The target was the Rho-binding antiterminator from Lysobacter, with this sequence: MRCAPLAGSSPGQPRGELTMTRTYVPIDCEFHDVLEAAATLRRIVAIDHLDDGGNRRVVDARIADLFARDGAEYMRLDDGSLIRLDRIVSIDDAQRSAFERAPA

The starting design was an 89-residue minibinder: MKWYTLSEVKRIARRYGYELEIFKAGNRLYLRAGDKGLFPVVIDEVDESGDPILRRLPGYSEESLRRLFERWEKIFRENPENLKLVLSQ

This is the structural model for those sequences.
């Protein structure tokens, strides 16, 4: 089940199509709920993700906020950095891919 | 796609034994069920009657909302110190 679409405060459409950024694909609602629980409980979690250069990185951080901007969803970490939610591979033992393909 | 309003979610929650109220903690908004727990919501729009429109709910069905309420209650039942911390902000 996918979450209802996030709405920003107003529609902001990217201009200048010189970027190589992939279009955001909404994550599964249950995986989003895992992120919200970690943020709400103020846990330090290991976040395995792809950075802006496409390299795999793991950081240990608290999730300070989860929000939508310009049709994409982000987490803001306690050091101020942002990770787009569809770039997340896993948070602790929770693999995003496991939520994208439910077993039959 | 239909967004739930605050009044709709409160009415649905009451059927399952949850009395929800808006609760602000830090820069985030929640729906709080007394001492049972809370879950995050986003409000940036109201309907024609001034009833807040809620974002970030888990889909389009009352059954999805029931599962949401029960999941968050379980989370806080298993983490009572964290609930106390959030409520003390």
């Amino acid at each position: 089940m996918r979450c209802a679409p996030l709405a920003g405060s107003s529609p902001g459409q990217p201009r200048g199509e010189l970027t190589m950024t992939r279009t955001y694909v909404p994550i599964d609602c249950e995986f989003h709920d895992v992120l919200e629980a970690a943020a709400t409980l103020r846990r330090i979690v290991a976040i395995d993700h792809l950075d802006d250069g496409g390299n795999r990185r793991v950081v240990d951080a608290r999730i300070a906020d989860l929000f939508a901007r310009d049709g994409a969803e982000y987490m803001r970490l306690d050091d101020g950095s942002l990770i787009r939610l569809d770039r997340i591979v896993s948070i602790d033992d929770a693999q995003r891919s496991a939520f994208e393909r439910a077993p039959a | 796609m239909k967004w739930y309003t605050l009044s709709e979610v409160k009415r649905i929650a009451r059927r399952y034994g949850y009395e929800l109220e808006i609760f602000k903690a830090g820069n985030r908004l929640y729906l709080r069920a007394g001492d049972k727990g809370l879950f995050p919501v986003v409000i940036d729009e109201v309907d024609e009657s001034g009833d807040p429109i809620l974002r970030r709910l888990p889909g389009y069905s009352e059954e999805s909302l029931r599962r949401l309420f029960e999941r968050w209650e379980k989370i806080f039942r298993e983490n009572p110190e964290n609930l106390k911390l959030v409520l003390s902000q």

All the structures and binding effects here are model predictions, so experiments might tell a different story.

We begin with I75Y, in the binder's second helix. With this mutation made, the starting design, our incumbent, was predicted to remain the better binder. I75 had rested against target L41, one aliphatic side chain on another. The larger, more polar tyrosine may have fitted poorly in these surroundings, but the variant could not be placed reliably on the target.

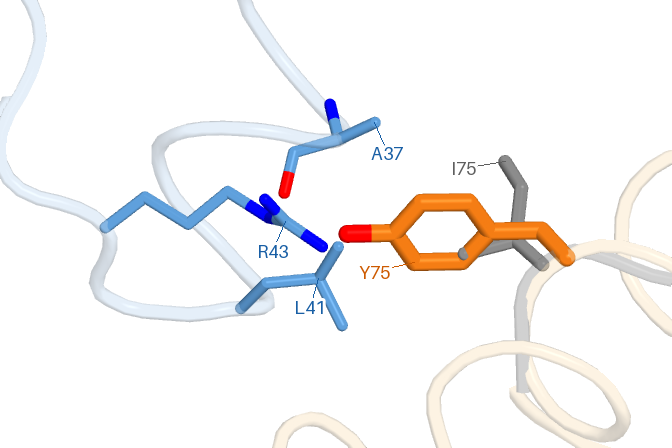
I75Y overlaid on the earlier pose, with the old side chain in gray, the new one in orange, and target A37, L41 and R43 in blue. Here and below, any dashes link polar atoms that lie close in one sampled model; the description keeps to bonds found in a majority of the models.

The next variant paired R56H, in a binder loop, with V86Q, in the third helix. Its modelled interface was less stable than the incumbent's. R56 had lain against target H32, while V86 had only grazed target T40 and R42. Histidine has less reach than arginine, and glutamine is more polar than valine, but with no trustworthy pose and both changed together, neither could be singled out.

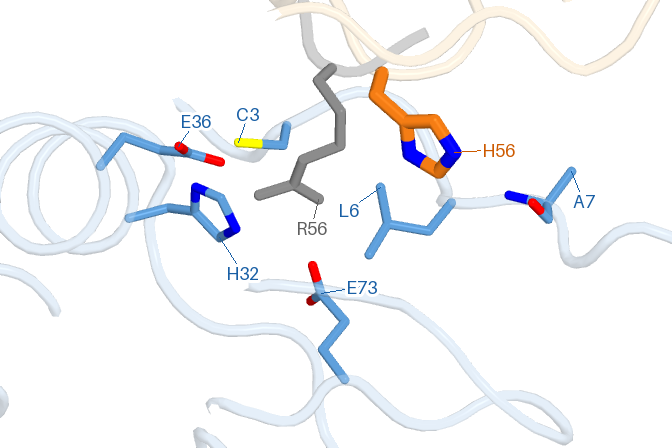
R56H overlaid on the earlier pose, with target C3, H32, E36 and E73.

The binder bearing R71I, in the second helix, was predicted to engage the target less tightly than the incumbent did. R71 had formed salt bridges with E30 and D33 on a target helix. No dependable pose emerged, but the likely cost was the loss of charge pairing, since isoleucine offers nothing to those carboxylates.

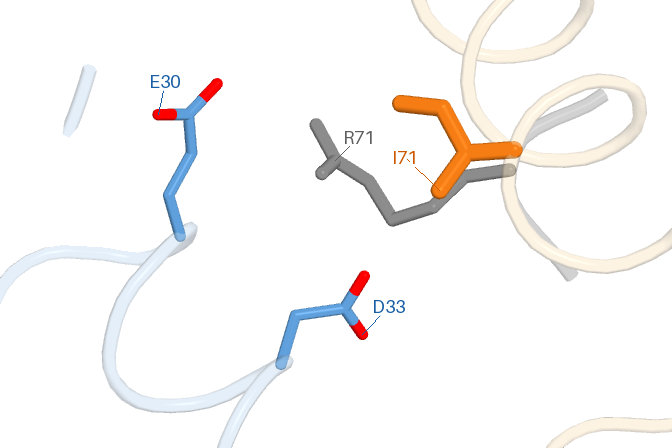
R71I superimposed on the earlier pose, beside target E30 and D33.

Against the incumbent, the loop mutation R56T likely lost on predicted binding. Threonine is short and branched, and it may have been unable to reach target H32 as arginine had, although its placement was uncertain. This time position 56 had changed alone, which suggested that the long, charged side chain was useful in itself.

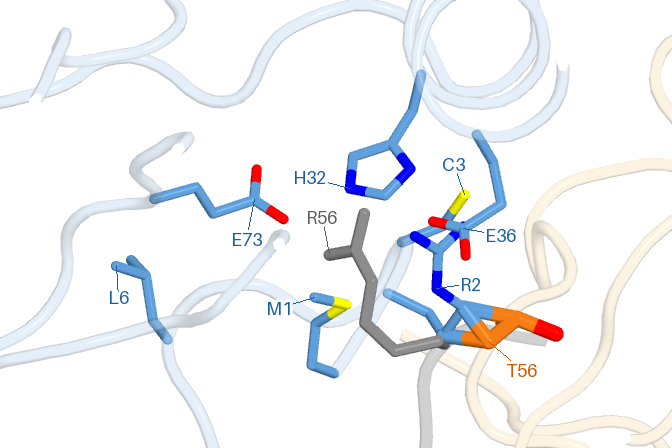
R56T, with target residues including C3, H32, E36 and E73.

Then I75Y returned, together with N82I in the third helix. Relative to the incumbent, predicted binding improved. Y75 touched target A37 as well as L41. I82 gave up the asparagine's hydrogen bond to the backbone of target L41 but still lay against that residue, and binder P58 gained contacts with target C29, E30 and D33.

A more hydrophobic enclosure around L41 plausibly outweighed the lost bond. Adding N82I had turned an unfavorable mutation into a favorable pair, though N82I was never tried alone, so the tyrosine's share remained unknown. Both mutations were carried forward.

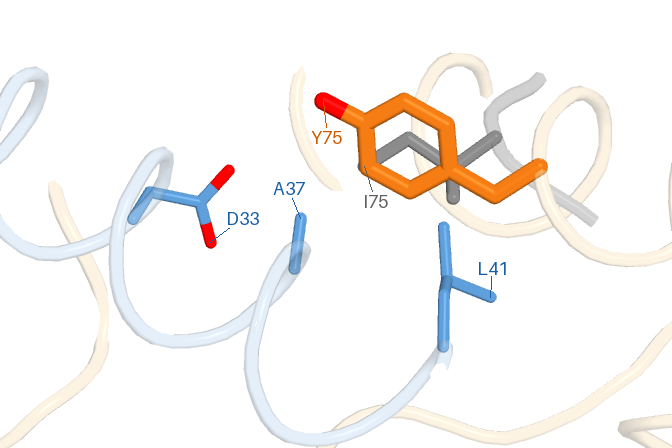
I75Y, with target D33, A37 and L41.

Next came F76K, in the second helix, and the predictions left the new incumbent the better binder by far. F76 had pressed its ring against target T40 and L41. The variant had no reliable pose, but putting a charged amine beside that leucine, in place of a broad nonpolar face, probably disrupted the hydrophobic patch.

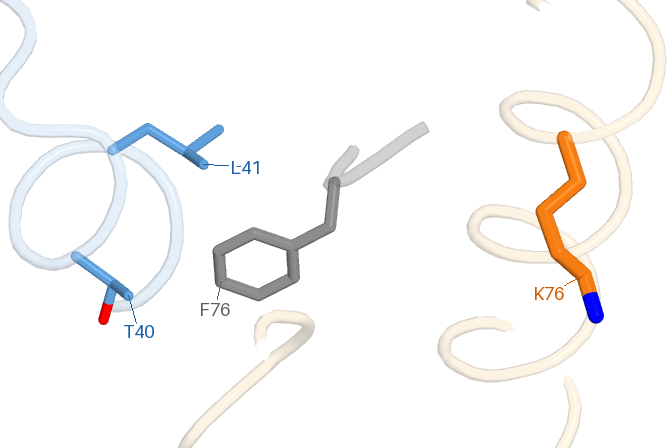
F76K overlaid on the earlier pose, near target T40 and L41.

After W3Y, in the binder's first strand, the modelled interface was far less stable than the incumbent's. W3 had leaned on target A4, in the loop at the start of that chain. Where the tyrosine would sit was unresolved. Aromatic character alone apparently did not suffice, perhaps because the larger indole covered more of this nonpolar stretch.

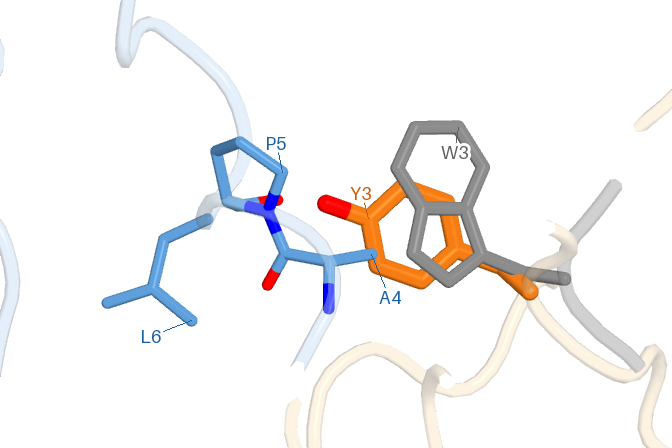
W3Y superimposed on the earlier pose, with target A4, P5 and L6.

The binder carrying the loop mutation D44A was expected to hold the target far less tightly than the incumbent. D44 had made no consistent contact with the target, and the variant could not be positioned with confidence, so the contacts did not explain this result. Aspartates often stabilize a loop's shape, which was one possibility here.

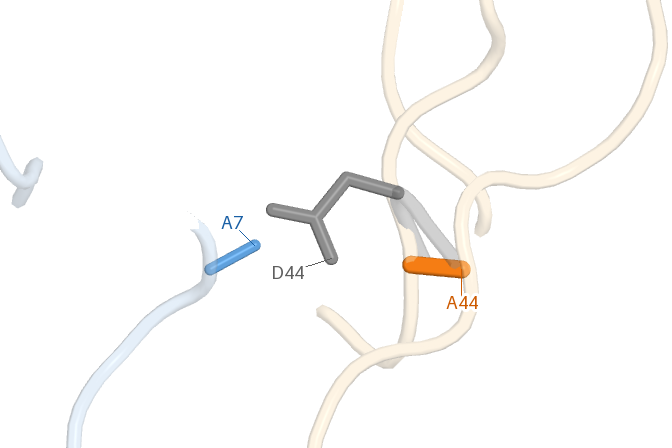
D44A overlaid on the earlier pose, with target A7.

Against the incumbent, V86I in the third helix likely won on predicted binding. Valine and isoleucine both merely brushed target T40, and elsewhere binder P58 lost its contact with target E30. Isoleucine adds a little nonpolar bulk and generally suits a helix better, but the contacts gave no clear reason for the gain. V86I was kept.

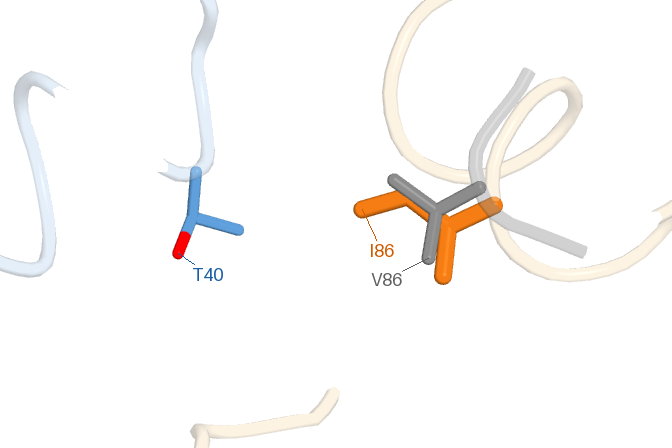
V86I beside target T40.

We turn to V42R, in a binder loop. Relative to the incumbent, computed binding improved. The valine had no lasting contact with the target, whereas the arginine made a hydrogen bond to the backbone of target L66. Its length and its donor groups presumably let it bridge a gap that valine could not. Although binder R56 lost a hydrogen bond to target H32, this variant became the incumbent.

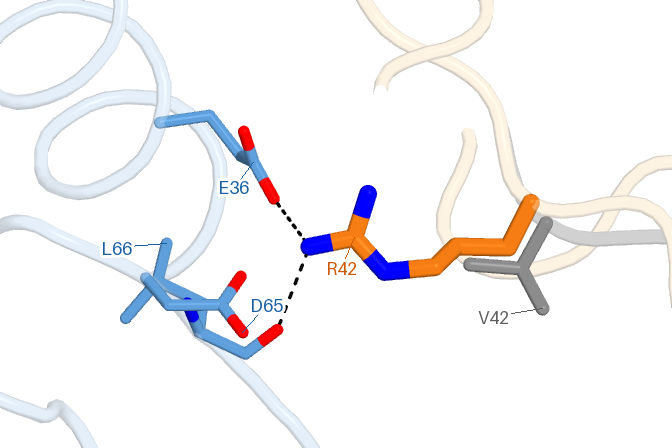
V42R, with target E36, D65 and L66.

With the loop mutation P58E in place, the incumbent was predicted to be the better binder. P58 had sat against target D33, while the glutamate only skimmed target A4 and C29. A negative charge was probably unwelcome near D33, and losing proline's rigidity may also have loosened the loop.

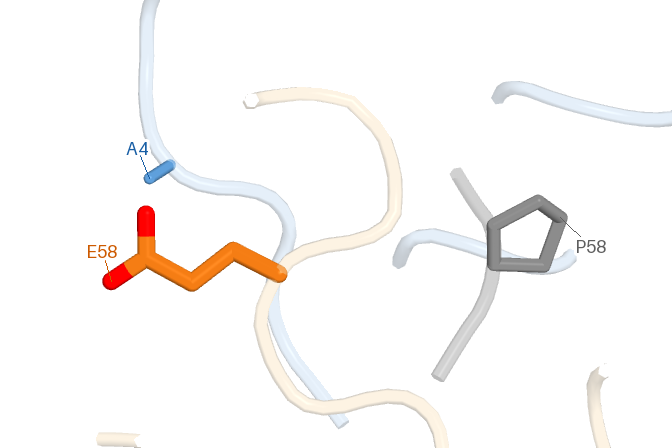
P58E and target A4, with the old binder overlaid on the new pose.

The computed interface after R28E, in the third strand, was far less stable than the incumbent's. R28 had formed a salt bridge with target E36, but the glutamate found no steady partner, and the binder shifted. Binder R56 traded its salt bridge with target E73 for one with E36, binder P40 left E36, and binder Y60 left target M1. Reversing a charge that faced an acidic surface plausibly drove this rearrangement.

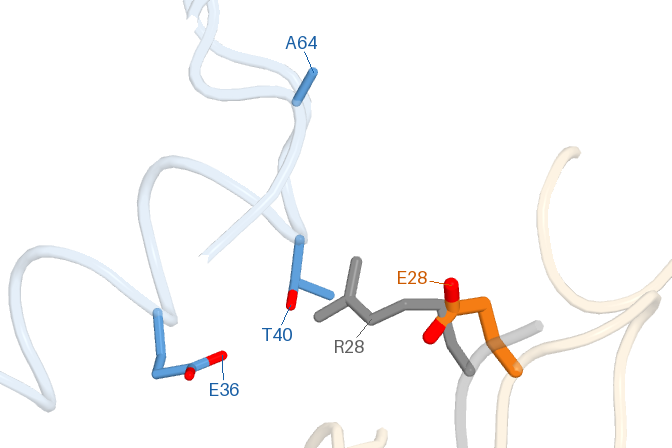
R28E, with target E36, T40 and A64.

The binder bearing both P58Y, in the loop, and L68Y, in the second helix, was predicted to engage the target far less tightly than the incumbent. Position 58 exchanged its contact with target D33 for one with target A4, while position 68 went from grazing D33 to resting against it. The added rings may have been too bulky, or the proline may again have been missed, but the pair could not separate these effects.

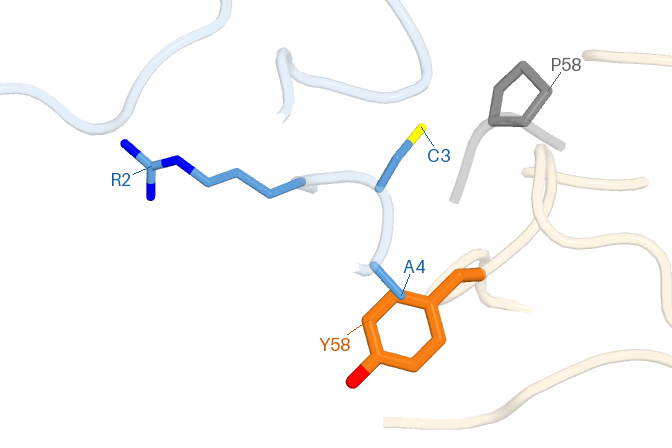
P58Y and target R2, C3 and A4, with the old binder overlaid on the new pose.

Against the incumbent, R28Q lost heavily on predicted binding. Glutamine can donate hydrogen bonds, but it cannot reproduce the arginine's salt bridge to target E36, and no convincing pose was found. Since a neutral residue also fared badly on this strand, avoiding repulsion seemed insufficient, and the positive charge itself appeared to matter.

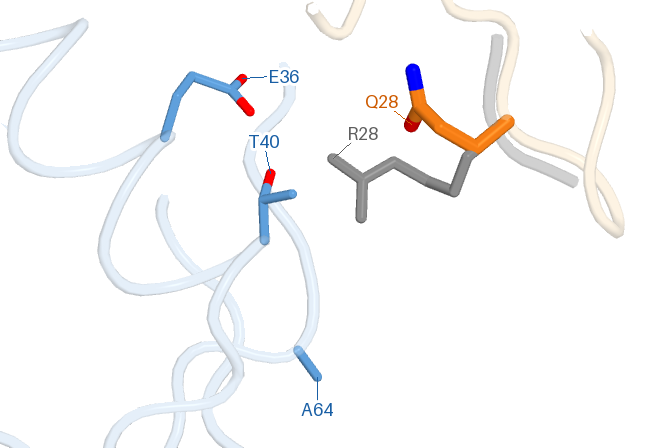
R28Q superimposed on the earlier pose, with target E36, T40 and A64.

Another variant combined R28K with R67S, in the second helix. Relative to the incumbent, predicted binding stayed about the same. K28 formed a salt bridge with target D65 in place of the arginine's bridge to E36, and S67 lost the faint contact that R67 had made with target E30. This fitted the idea that position 28 needed a cation and could use either acidic partner. Neither mutation was carried forward.

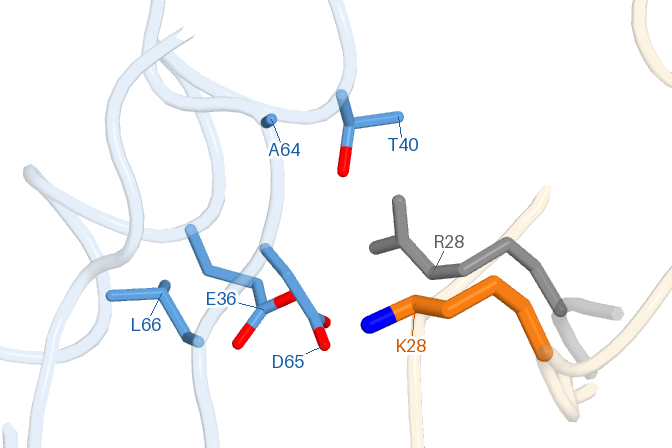
R28K, with target residues including E36, D65 and L66.

With W72F in the second helix, the incumbent was expected to be the better binder by a wide margin. W72 had donated a hydrogen bond to target D33 and spread across D33, E36, A37 and T40. Phenylalanine is smaller and lacks the indole NH, so it probably sacrificed both coverage and that bond, though its own placement was uncertain.

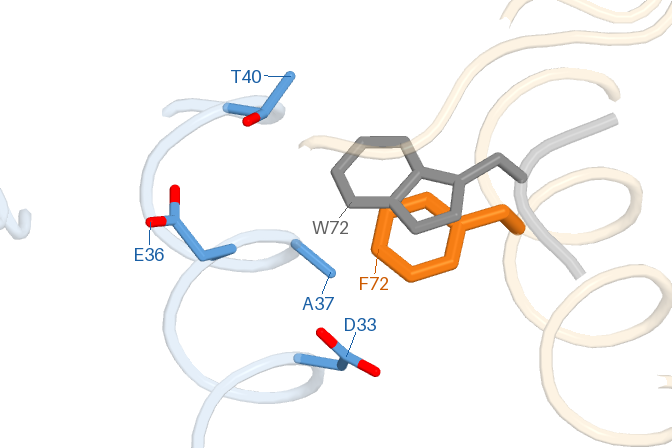
W72F, with target D33, E36, A37 and T40.

After Y30I in the third strand, together with the reversion I86V, the modelled interface was far less stable than the incumbent's. Y30 had lightly touched target T40, and I86 had brushed target T40 and R42. The variant gave no reliable pose, and such marginal contacts explained little. Valine had already ranked below isoleucine at position 86, so the loss could not be assigned to Y30I alone.

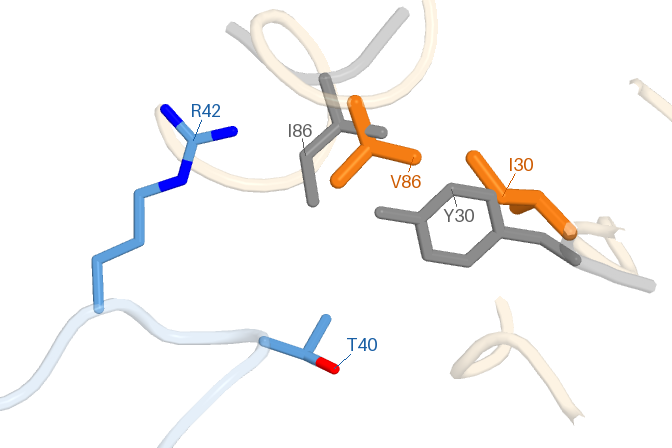
Y30I and I86V overlaid on the earlier pose, with target T40 and R42.

The binder carrying R28Y and the loop mutation E45W was predicted to grip the target far less tightly than the incumbent. Y28 settled against target T40, abandoning the salt bridge to E36, and W45 lost the glutamate's slight touch on target L6. The binder shifted, its R56 switching from target E73 to E36 and its Y60 leaving target M1. The resemblance to R28E pointed to the missing positive charge, although E45W may have contributed.

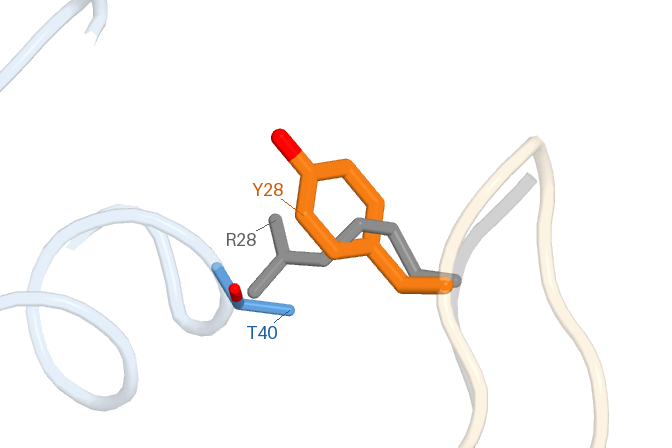
R28Y and target T40, with the old binder overlaid on the new pose.

Against the incumbent, P40N in the fourth strand combined with R56G in the loop lost by a large margin on predicted binding. P40 had rested on target E36, while R56 had lain along target C3 and H32 and paired with E73. No pose could be trusted for the variant. Glycine has no side chain to replace those interactions, and both mutations could have made the backbone more flexible, so their shares remained unclear.

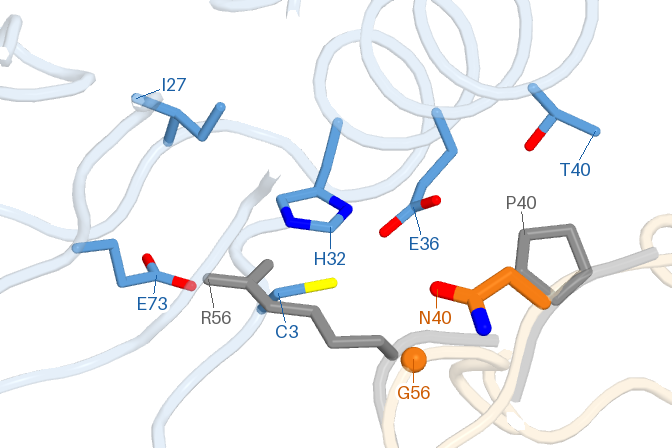
P40N and R56G overlaid on the earlier pose, with target C3, H32, E36 and E73.

The best design overall therefore carried V42R, I75Y, N82I and V86I. It was predicted to bind far better than the start, with a confidently modelled interface, and this was its sequence: MKWYTLSEVKRIARRYGYELEIFKAGNRLYLRAGDKGLFPVRIDEVDESGDPILRRLPGYSEESLRRLFERWEKYFRENPEILKLILSQ

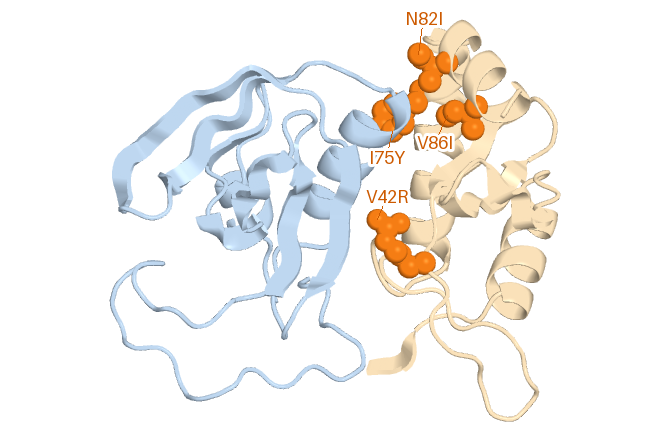
The whole final complex, with the target in pale blue, the binder in pale orange and the side chains that differ from the start as orange spheres.

So what did this target want from a binder? The predictions favored positive charge facing its acidic residues: binder R71 for target E30 and D33, a long arginine at binder position 56 for target H32 and E73, and arginine or possibly lysine at binder position 28 for target E36 or D65. They also favored an arginine at binder position 42, reaching the backbone of target L66.

Alongside those charges, they favored a nonpolar cluster around target L41, built from binder Y75, F76 and I82 with N79 also in contact, though Y75 was favored only when accompanied by I82. Tryptophan was preferred at binder position 72, spanning the target helix and bonding to D33, and at position 3, against the target's opening loop. Binder P40 and P58 supplied compact contacts with target E36 and D33, and isoleucine was preferred to valine at position 86.

The changes to avoid, by these predictions, were removing or reversing those positive charges, shrinking either tryptophan, putting a charge at position 76, and replacing P58. Even binder D44, with no steady contact of its own, was better left in place.